Engineer: The target is dimethylamine corrinoid protein 3: MLGTVVLGTIEGDIHDIGKSLVGTMLSVAGFKVFDLGVDVPVLTLTEKARKENADIIGVSALLTTTMAKQRDLVEAMEDIGLRASIKVMVGGAPVTQAWADEIGADGYSQDALGAVAVAKELLAATPTIKE

The starting binder is a nanobody, numbered sequentially along its chain: QVQLVESGGGLVQAGGSLRLSCAASGSPLSTHLSGWYRQAPGKQRELVAAIDGAGSTEYADSVKGRFTISRDNAKNTVYLQMNSLKPGDTAVYYCNLQGNGKDYYEFYWGQGTQVTVSS

Folding the sequences together gives this model.
């Protein structure tokens, strides 16, 4: 098992096919995946990640209006002390590398194949790079 | 108990066609993502085609225009129509279904069906 990933499409967003493909492809690659589905509140993502000792939270947003909640996730992770131990990946059609950098996410992927590669890279990074 | 049974594989000459079927029991195919993956010897399992509950589809670039995924909700069956087959399509083809769990999606796999494309 390469690591544990919690996935969801962010609250207010019900688009699922790209995120669900990421989940299946991560599972094929050897990750343990908890795909929470769509319209997932930030707190639900963080609570599941803590409970399962996740290495990565992956969150997609398919609307520019829901992208802001990806920032809320990063801020929530900082507020509850999980930011040092759990990496955050973001994706979705309007999401860019520039947005990921702006909100302080650890990784960005444009599609499901890229998501697997980014997840592997994030696990290969040592904690001292982020802490 | 969720079960997936693939059928329709076999030996076919290049340029030929096959239609794979995956019959599901214990969970409806229409609620979440289902699809087809393939694995050639010595290679990792890769996406071929997927279809979600709303009917949206995705295809691997290598099969676009040649393969078509479809679903029959009444039969709870997903199909893969494979046309213009090439030797590089030779692999074991696996059906996949996501289903509802209590707090998160469950992933289910069939046993696989062999497709062999001769040159």
């Amino acid at each position: 098992m390469l690591g544990t990933v919690v996935l969801g499409t962010i609250e207010g967003d019900i688009h699922d096919i790209g995120k669900s493909l990421v989940g299946t492809m991560l599972s094929v690659a050897g990750f343990k995946v908890f795909d929470l589905g769509v319209d997932v509140p930030v707190l639900t993502l963080t609570e599941k990640a803590r409970k399962e000792n996740a290495d990565i939270i992956g969150v997609s947003a398919l609307l520019t209006t829901t992208m802001a909640k990806q920032r809320d996730l990063v801020e929530a992770m900082e507020d509850i002390g999980l930011r040092a131990s759990i990496k955050v990946m973001v994706g979705g059609a309007p999401v860019t590398q520039a947005w990921a950098d702006e909100i302080g996410a650890d990784g960005y992927s444009q599609d499901a194949l890229g998501a697997v590669a980014v997840a592997k890279e994030l696990l290969a990074a040592t904690p001292t790079i982020k802490e | 108990q969720v079960q997936l049974v693939e059928s329709g594989g076999g030996l076919v000459q290049a340029g030929g066609s096959l239609r794979l079927s995956c019959a599901a029991s214990g969970s409806p195919l229409s609620t979440h993502l289902s699809g087809w993956y393939r694995q050639a010897p010595g290679k990792q399992r890769e996406l071929v085609a997927a279809i979600d509950g709303a009917g949206s589809t995705e295809y691997a670039d290598s099969v676009k225009g040649r393969f078509t995924i479809s679903r029959d909700n009444a039969k709870n069956t997903v199909y893969l129509q494979m046309n213009s087959l090439k030797p590089g399509d030779t692999a074991v083809y696996y059906c996949n279904l996501q289903g509802n769990g209590k707090d998160y999606y469950e992933f289910y796999w069939g046993q696989g069906t062999q497709v062999t494309v001769s040159s």

Analyst: All structures and changes in binding here are computed, and none is confirmed by measurement.

Engineer: With the starting binder as the reference, is a candidate carrying D103→Y and F107→V worse at binding?

Analyst: Yes, it is predicted to be far worse. In the reference's CDR3, D103 grazes the target's L36 and K48, while F107 rests on its G23, T24 and V33. The candidate has no reliable docking position, and the two replacements' effects can't be separated.

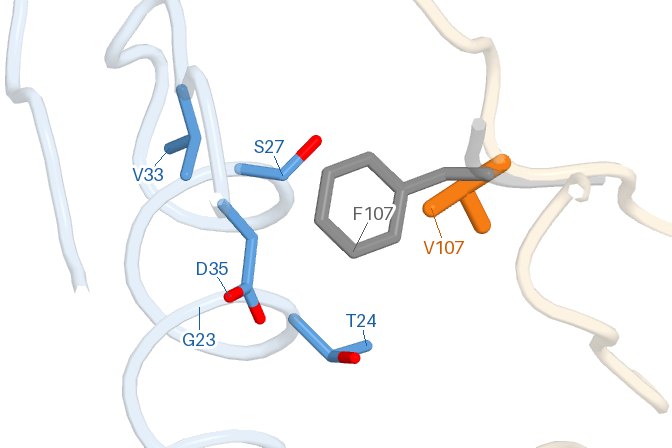
F107→V overlaid on the reference pose near target G23, T24 and V33, with the old side chain gray, the new one orange and target residues blue. In every panel, a dashed line is a polar contact in that particular model; a bond that most other predictions lack is treated as absent in the text.

Engineer: Is the nanobody a worse binder after Q98→M with D103→Y?

Analyst: Yes, its predicted binding is much worse. Q98, in CDR3, hydrogen-bonds to the target's helical S20 and T24, and the candidate finds no convincing placement. Methionine lacks glutamine's amide, which might matter, but D103→Y could also be responsible.

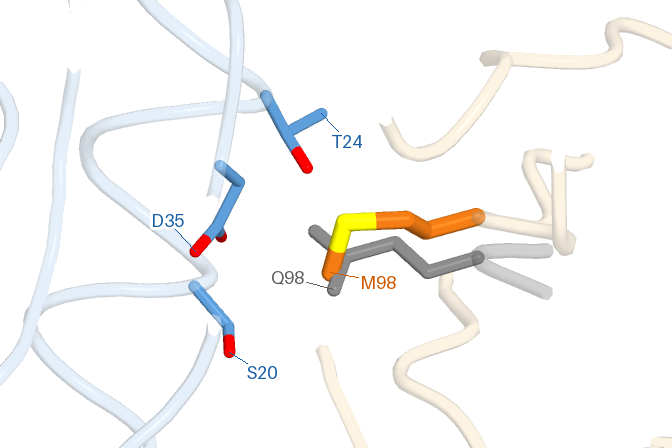
Q98→M beside target S20, T24 and D35.

Engineer: Are E58→D and Y105→Q together bad news for binding?

Analyst: Yes, modelled binding suffers badly. E58 in CDR2 lies against the target's I17 and L21. Y105 in CDR3 hydrogen-bonds to target D16, pairs backbones with D35 and touches G37. Both side chains shrink, but without a trustworthy model of the complex I can't single out either.

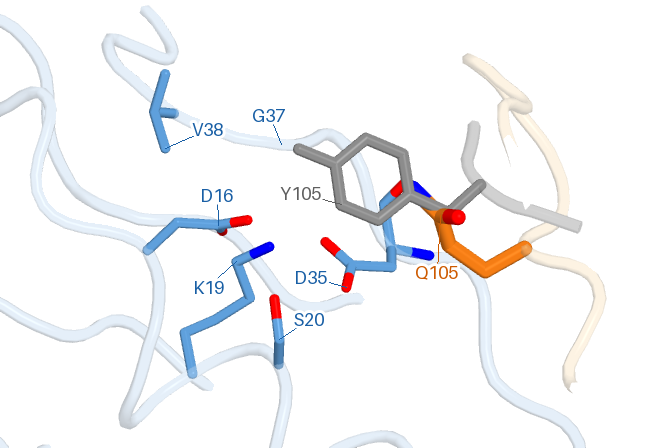
Y105→Q near target D16, D35 and G37.

Engineer: Does H32→K improve recognition of the target?

Analyst: No, predicted recognition worsens sharply. H32 in CDR1 has no lasting contact with the target, yet the lysine candidate fails to dock convincingly. The contacts don't explain this, though histidine may help shape the loop.

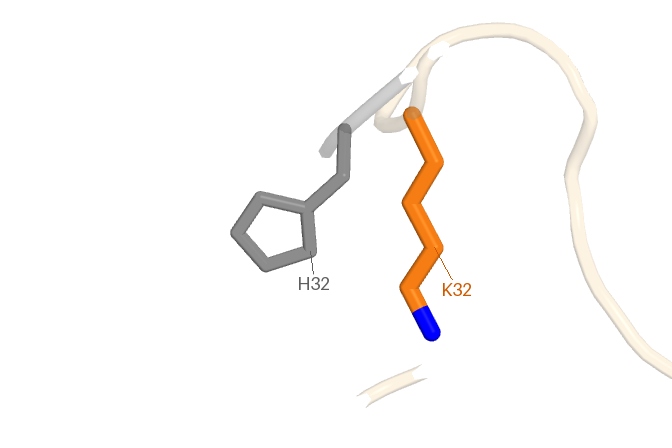
H32→K, with no target residue close enough to draw.

Engineer: Does binding get worse or better with Y105→V?

Analyst: Most likely neither, by the prediction, so the reference stays. Valine gives up the hydrogen bond to target D16 and the contact with G37, but keeps the packing and backbone pairing with D35. That suggests the ring is dispensable while this pairing holds.

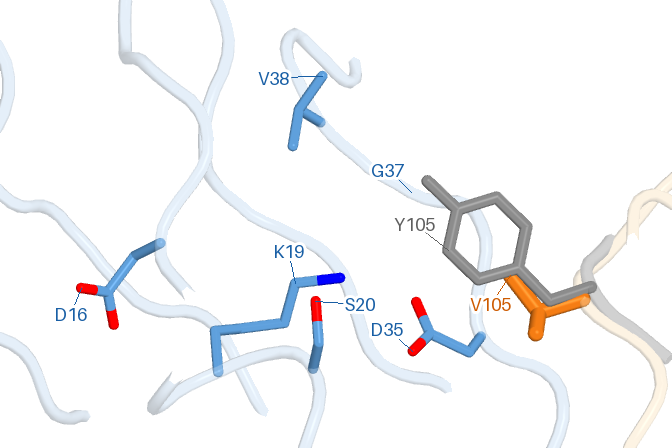
Y105→V near target D16, D35 and G37.

Engineer: How would binding shift if the binder took on L33→V and F107→L?

Analyst: It is predicted to strengthen, and this candidate becomes the reference. In CDR1, L33 touches the target's I17, S20 and L21, whereas valine touches D16, I17 and S20. Leucine at 107 keeps only T24 from phenylalanine's patch. Binder A50 now meets target L21, and Q98 trades its hydrogen bonds to T24 and the S20 backbone for one to D35. Smaller side chains may let the surfaces settle differently, though this candidate can't apportion the credit.

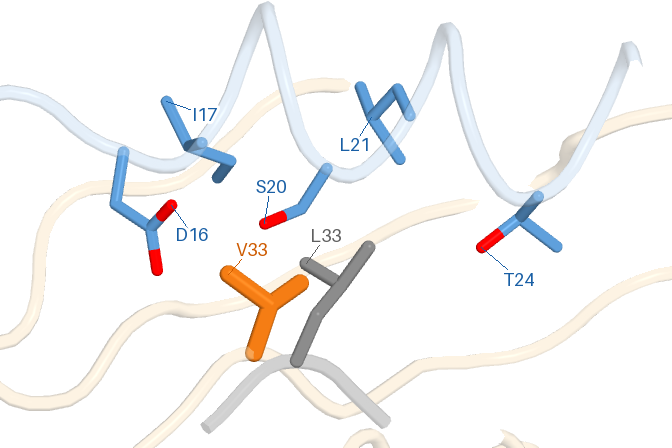
L33→V among target D16, I17, S20 and L21.

Engineer: Is a candidate with E58→I and D103→Y worse than this new reference?

Analyst: Yes, far worse in the prediction. The reference's E58 lies on target I17 and L21, and its D103 brushes L36, K48 and K51. Isoleucine might seem suited to the first, hydrophobic pair, but no dependable complex emerges, and either replacement could be the cause.

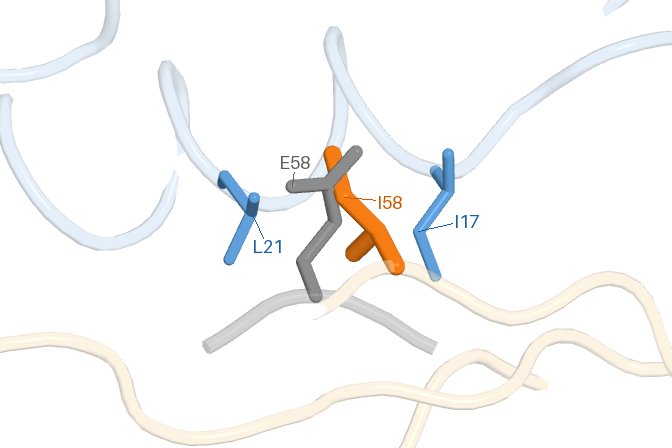
E58→I beside target I17 and L21.

Engineer: Does the nanobody bind worse after Y105→L?

Analyst: Yes, it is expected to bind worse. Tyrosine pairs backbones with target D35 and touches G37, while leucine pairs with target V33 and touches G23. Binder Q98 also loses its bond to D35, and framework R45 leaves target V28. I infer that CDR3 slips into a less favorable register.

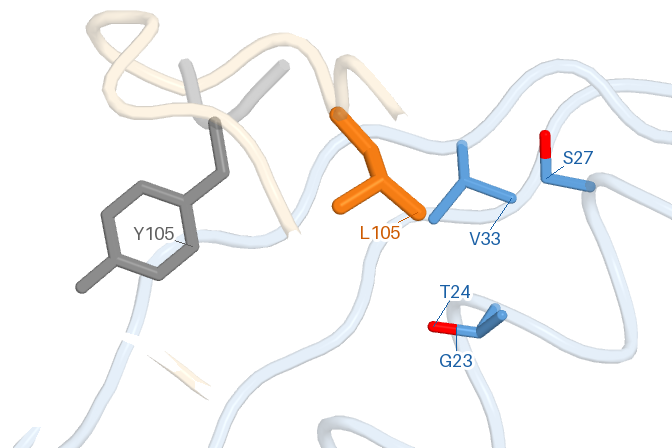
Y105→L near target G23 and V33, with the old binder overlaid on the new pose.

Engineer: Is Y104→E with L107→V bad news for binding?

Analyst: Yes, computed binding falls steeply. In CDR3, Y104 rests against the target's strand residue F34 and helical K48, while L107 touches T24. The candidate removes an aromatic ring and shortens a hydrophobic side chain, and its placement is too uncertain to show which matters.

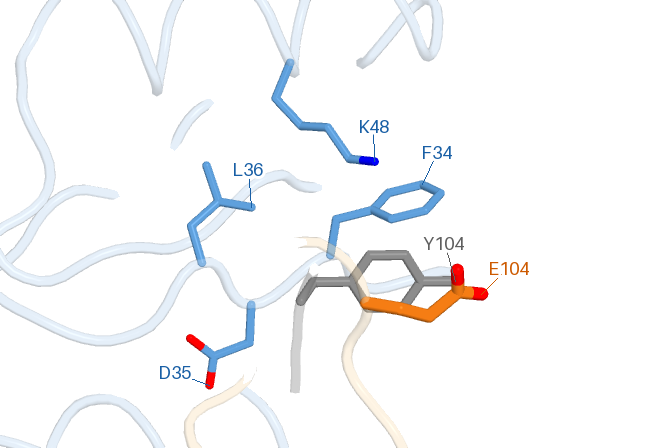
Y104→E near target F34 and K48.

Engineer: Does the reversal V33→L give better recognition?

Analyst: No, predicted recognition is much poorer. Leucine regains target L21 and loses D16, while the binder's framework Y37 and R45 lose target M25 and V28. The extra bulk may hold the framework off that helix. So valine matters, at least alongside L107.

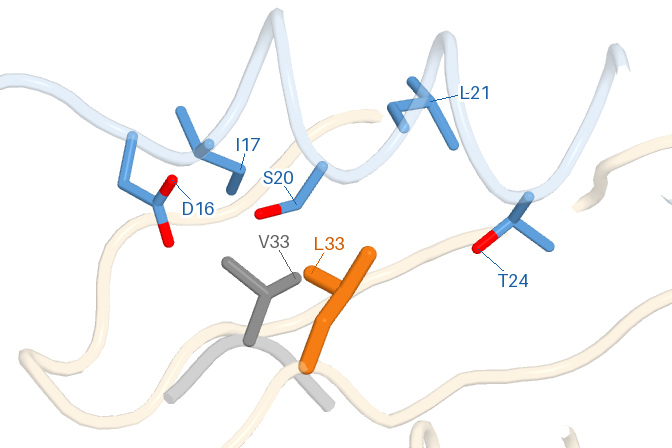
V33→L among target D16, I17, S20 and L21.

Engineer: Is binding worse or better with D103→Y alone?

Analyst: Much worse, the prediction says. Aspartate only skims target L36, K48 and K51, yet tyrosine leaves no credible docked structure. A small acid probably suits those lysines better than a bulky neutral ring. This could account for the earlier candidates containing D103→Y, so their other replacements remain unjudged.

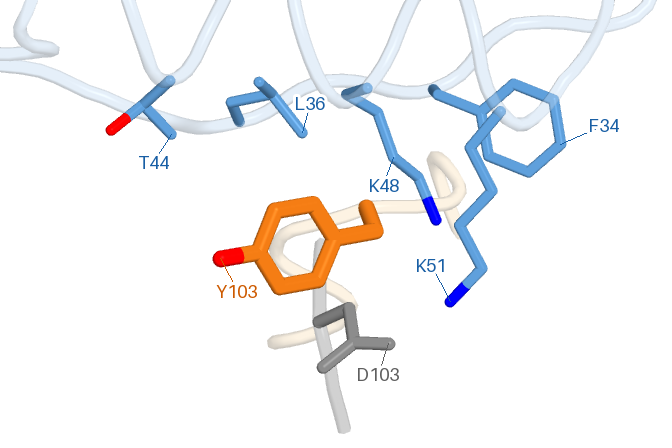
D103→Y overlaid on the reference pose near target L36, K48 and K51.

Engineer: How would binding shift with E58→L?

Analyst: It is predicted to weaken greatly. Glutamate touches target I17 and L21, but the leucine candidate has no settled position. Hydrophobic neighbors evidently don't guarantee that a hydrophobic replacement helps. Glutamate's unbranched shape or charge may matter, though the contacts don't show why.

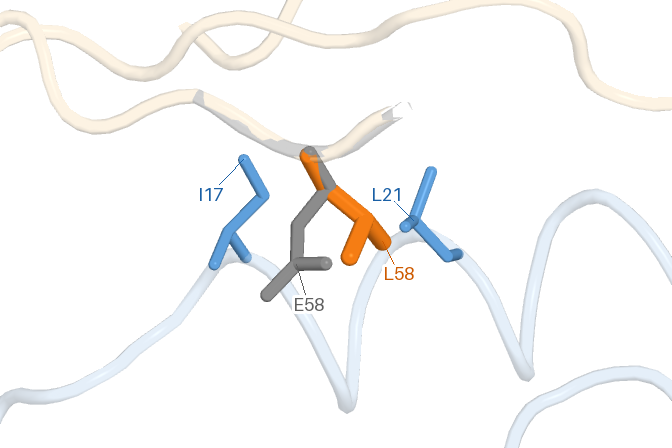
E58→L overlaid on the reference pose beside target I17 and L21.

Engineer: Is the Y104→L candidate worse at binding?

Analyst: Yes, it is modelled as far worse. Tyrosine lies against target F34 and K48, and with leucine the docking becomes unreliable. A flat ring may fit F34 in a way that a branched aliphatic side chain can't.

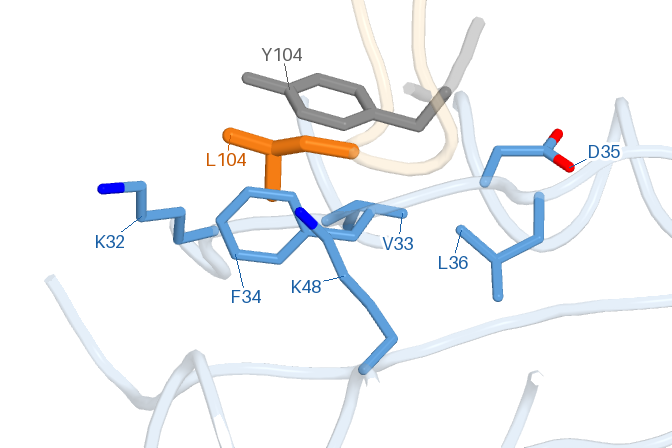
Y104→L overlaid on the reference pose near target F34 and K48.

Engineer: Is this a worse binder after Y105→R?

Analyst: No, it is predicted to bind better, and it becomes the reference. Arginine keeps tyrosine's backbone pairing with target D35 and its contact with G37, and adds a salt bridge to the loop residue D16. That attraction seems to outweigh the nearby positive charge of target K19 and the loss of binder A50's contact with L21.

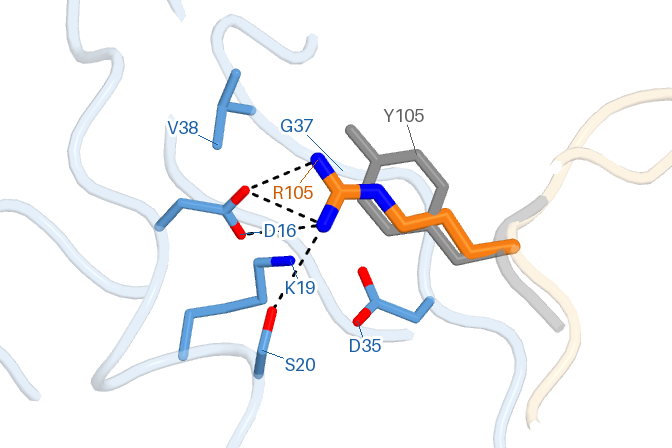
Y105→R near target D16, K19, D35 and G37.

Engineer: Is Y104→E on its own bad news now?

Analyst: Yes, predicted binding suffers heavily. Glutamate still touches target F34, as tyrosine does, but binder R105 loses its D16 salt bridge and D35 backbone pairing, and Q98 swaps D35 for T24. The ring may therefore hold its CDR3 neighbors in position.

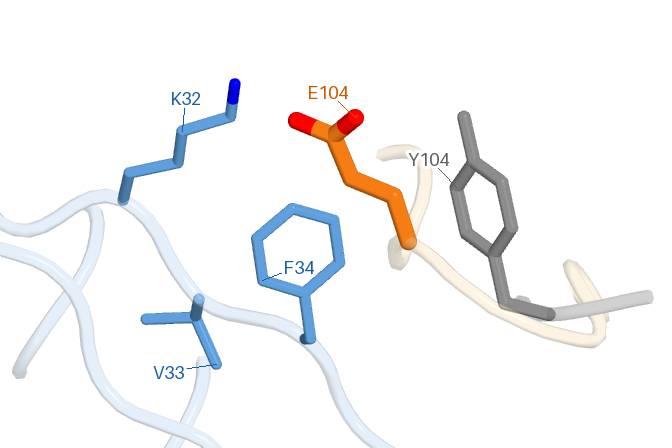
Y104→E near target K32, V33 and F34, with the old binder overlaid on the new pose.

Engineer: Does Y104→F improve recognition?

Analyst: No, computed recognition is about the same, and the reference keeps tyrosine. Phenylalanine preserves the contact with target F34. Set beside leucine and glutamate, this suggests that the aromatic ring matters and the hydroxyl adds little.

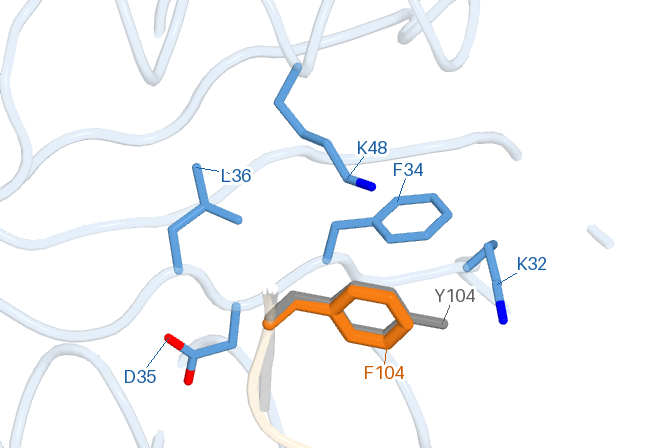
Y104→F near target F34 and K48.

Engineer: Does binding get worse or better with D52→Y?

Analyst: Far worse, according to the prediction. D52 in CDR2 sits against target I17, and the tyrosine candidate yields no believable complex. The ring may crowd this spot, or the loop may need aspartate, but the contacts can't decide.

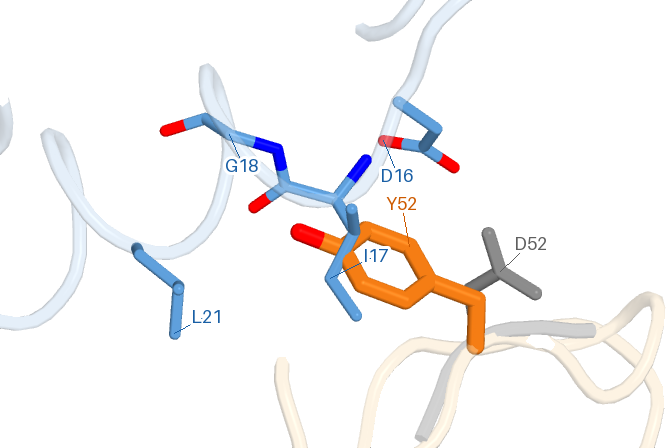
D52→Y overlaid on the reference pose near target D16, I17 and L21.

Engineer: Which design is best overall?

Analyst: The one carrying L33→V, F107→L and Y105→R, which has a confidently modelled interface and is predicted to bind far better than the start: QVQLVESGGGLVQAGGSLRLSCAASGSPLSTHVSGWYRQAPGKQRELVAAIDGAGSTEYADSVKGRFTISRDNAKNTVYLQMNSLKPGDTAVYYCNLQGNGKDYRELYWGQGTQVTVSS

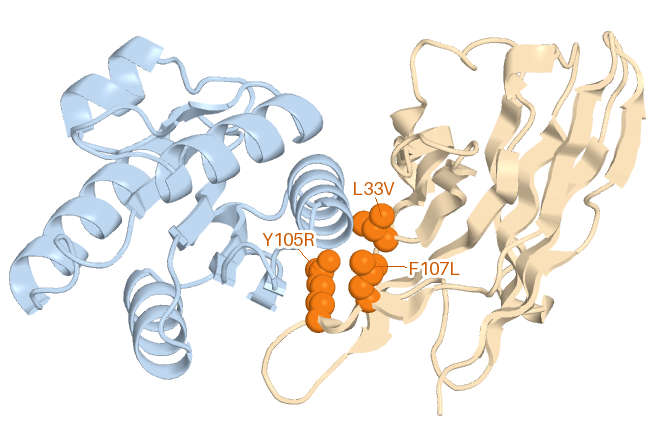
The whole final complex, with the target pale blue, the binder pale orange and side chains that differ from the start as orange spheres.

Engineer: What does this target want from a binder?

Analyst: The predictions favor close coverage of the target's helical face from I17 to V28. The binder supplies a small hydrophobic V33 against I17 and S20, with A50, D52 and E58 around I17. Its framework Y37, R45, L47 and W109, together with L107, cover L21, T24, M25 and V28.

Along the neighboring strand and loops, they favor an aromatic ring at binder position 104 against F34, and arginine at 105 to reach D16 while pairing backbones with D35. The binder's polar Q98 hydrogen-bonds to S20 and D35, and its acidic D103 forms a salt bridge with K48.

They argue against tyrosine at binder positions 52 or 103, lysine at 32, leucine at 33, 58 or 105, and giving up the ring at 104. Even lightly engaged positions deserve caution, since H32 and D103 hardly touch the target when replacing them ruins the predicted docking.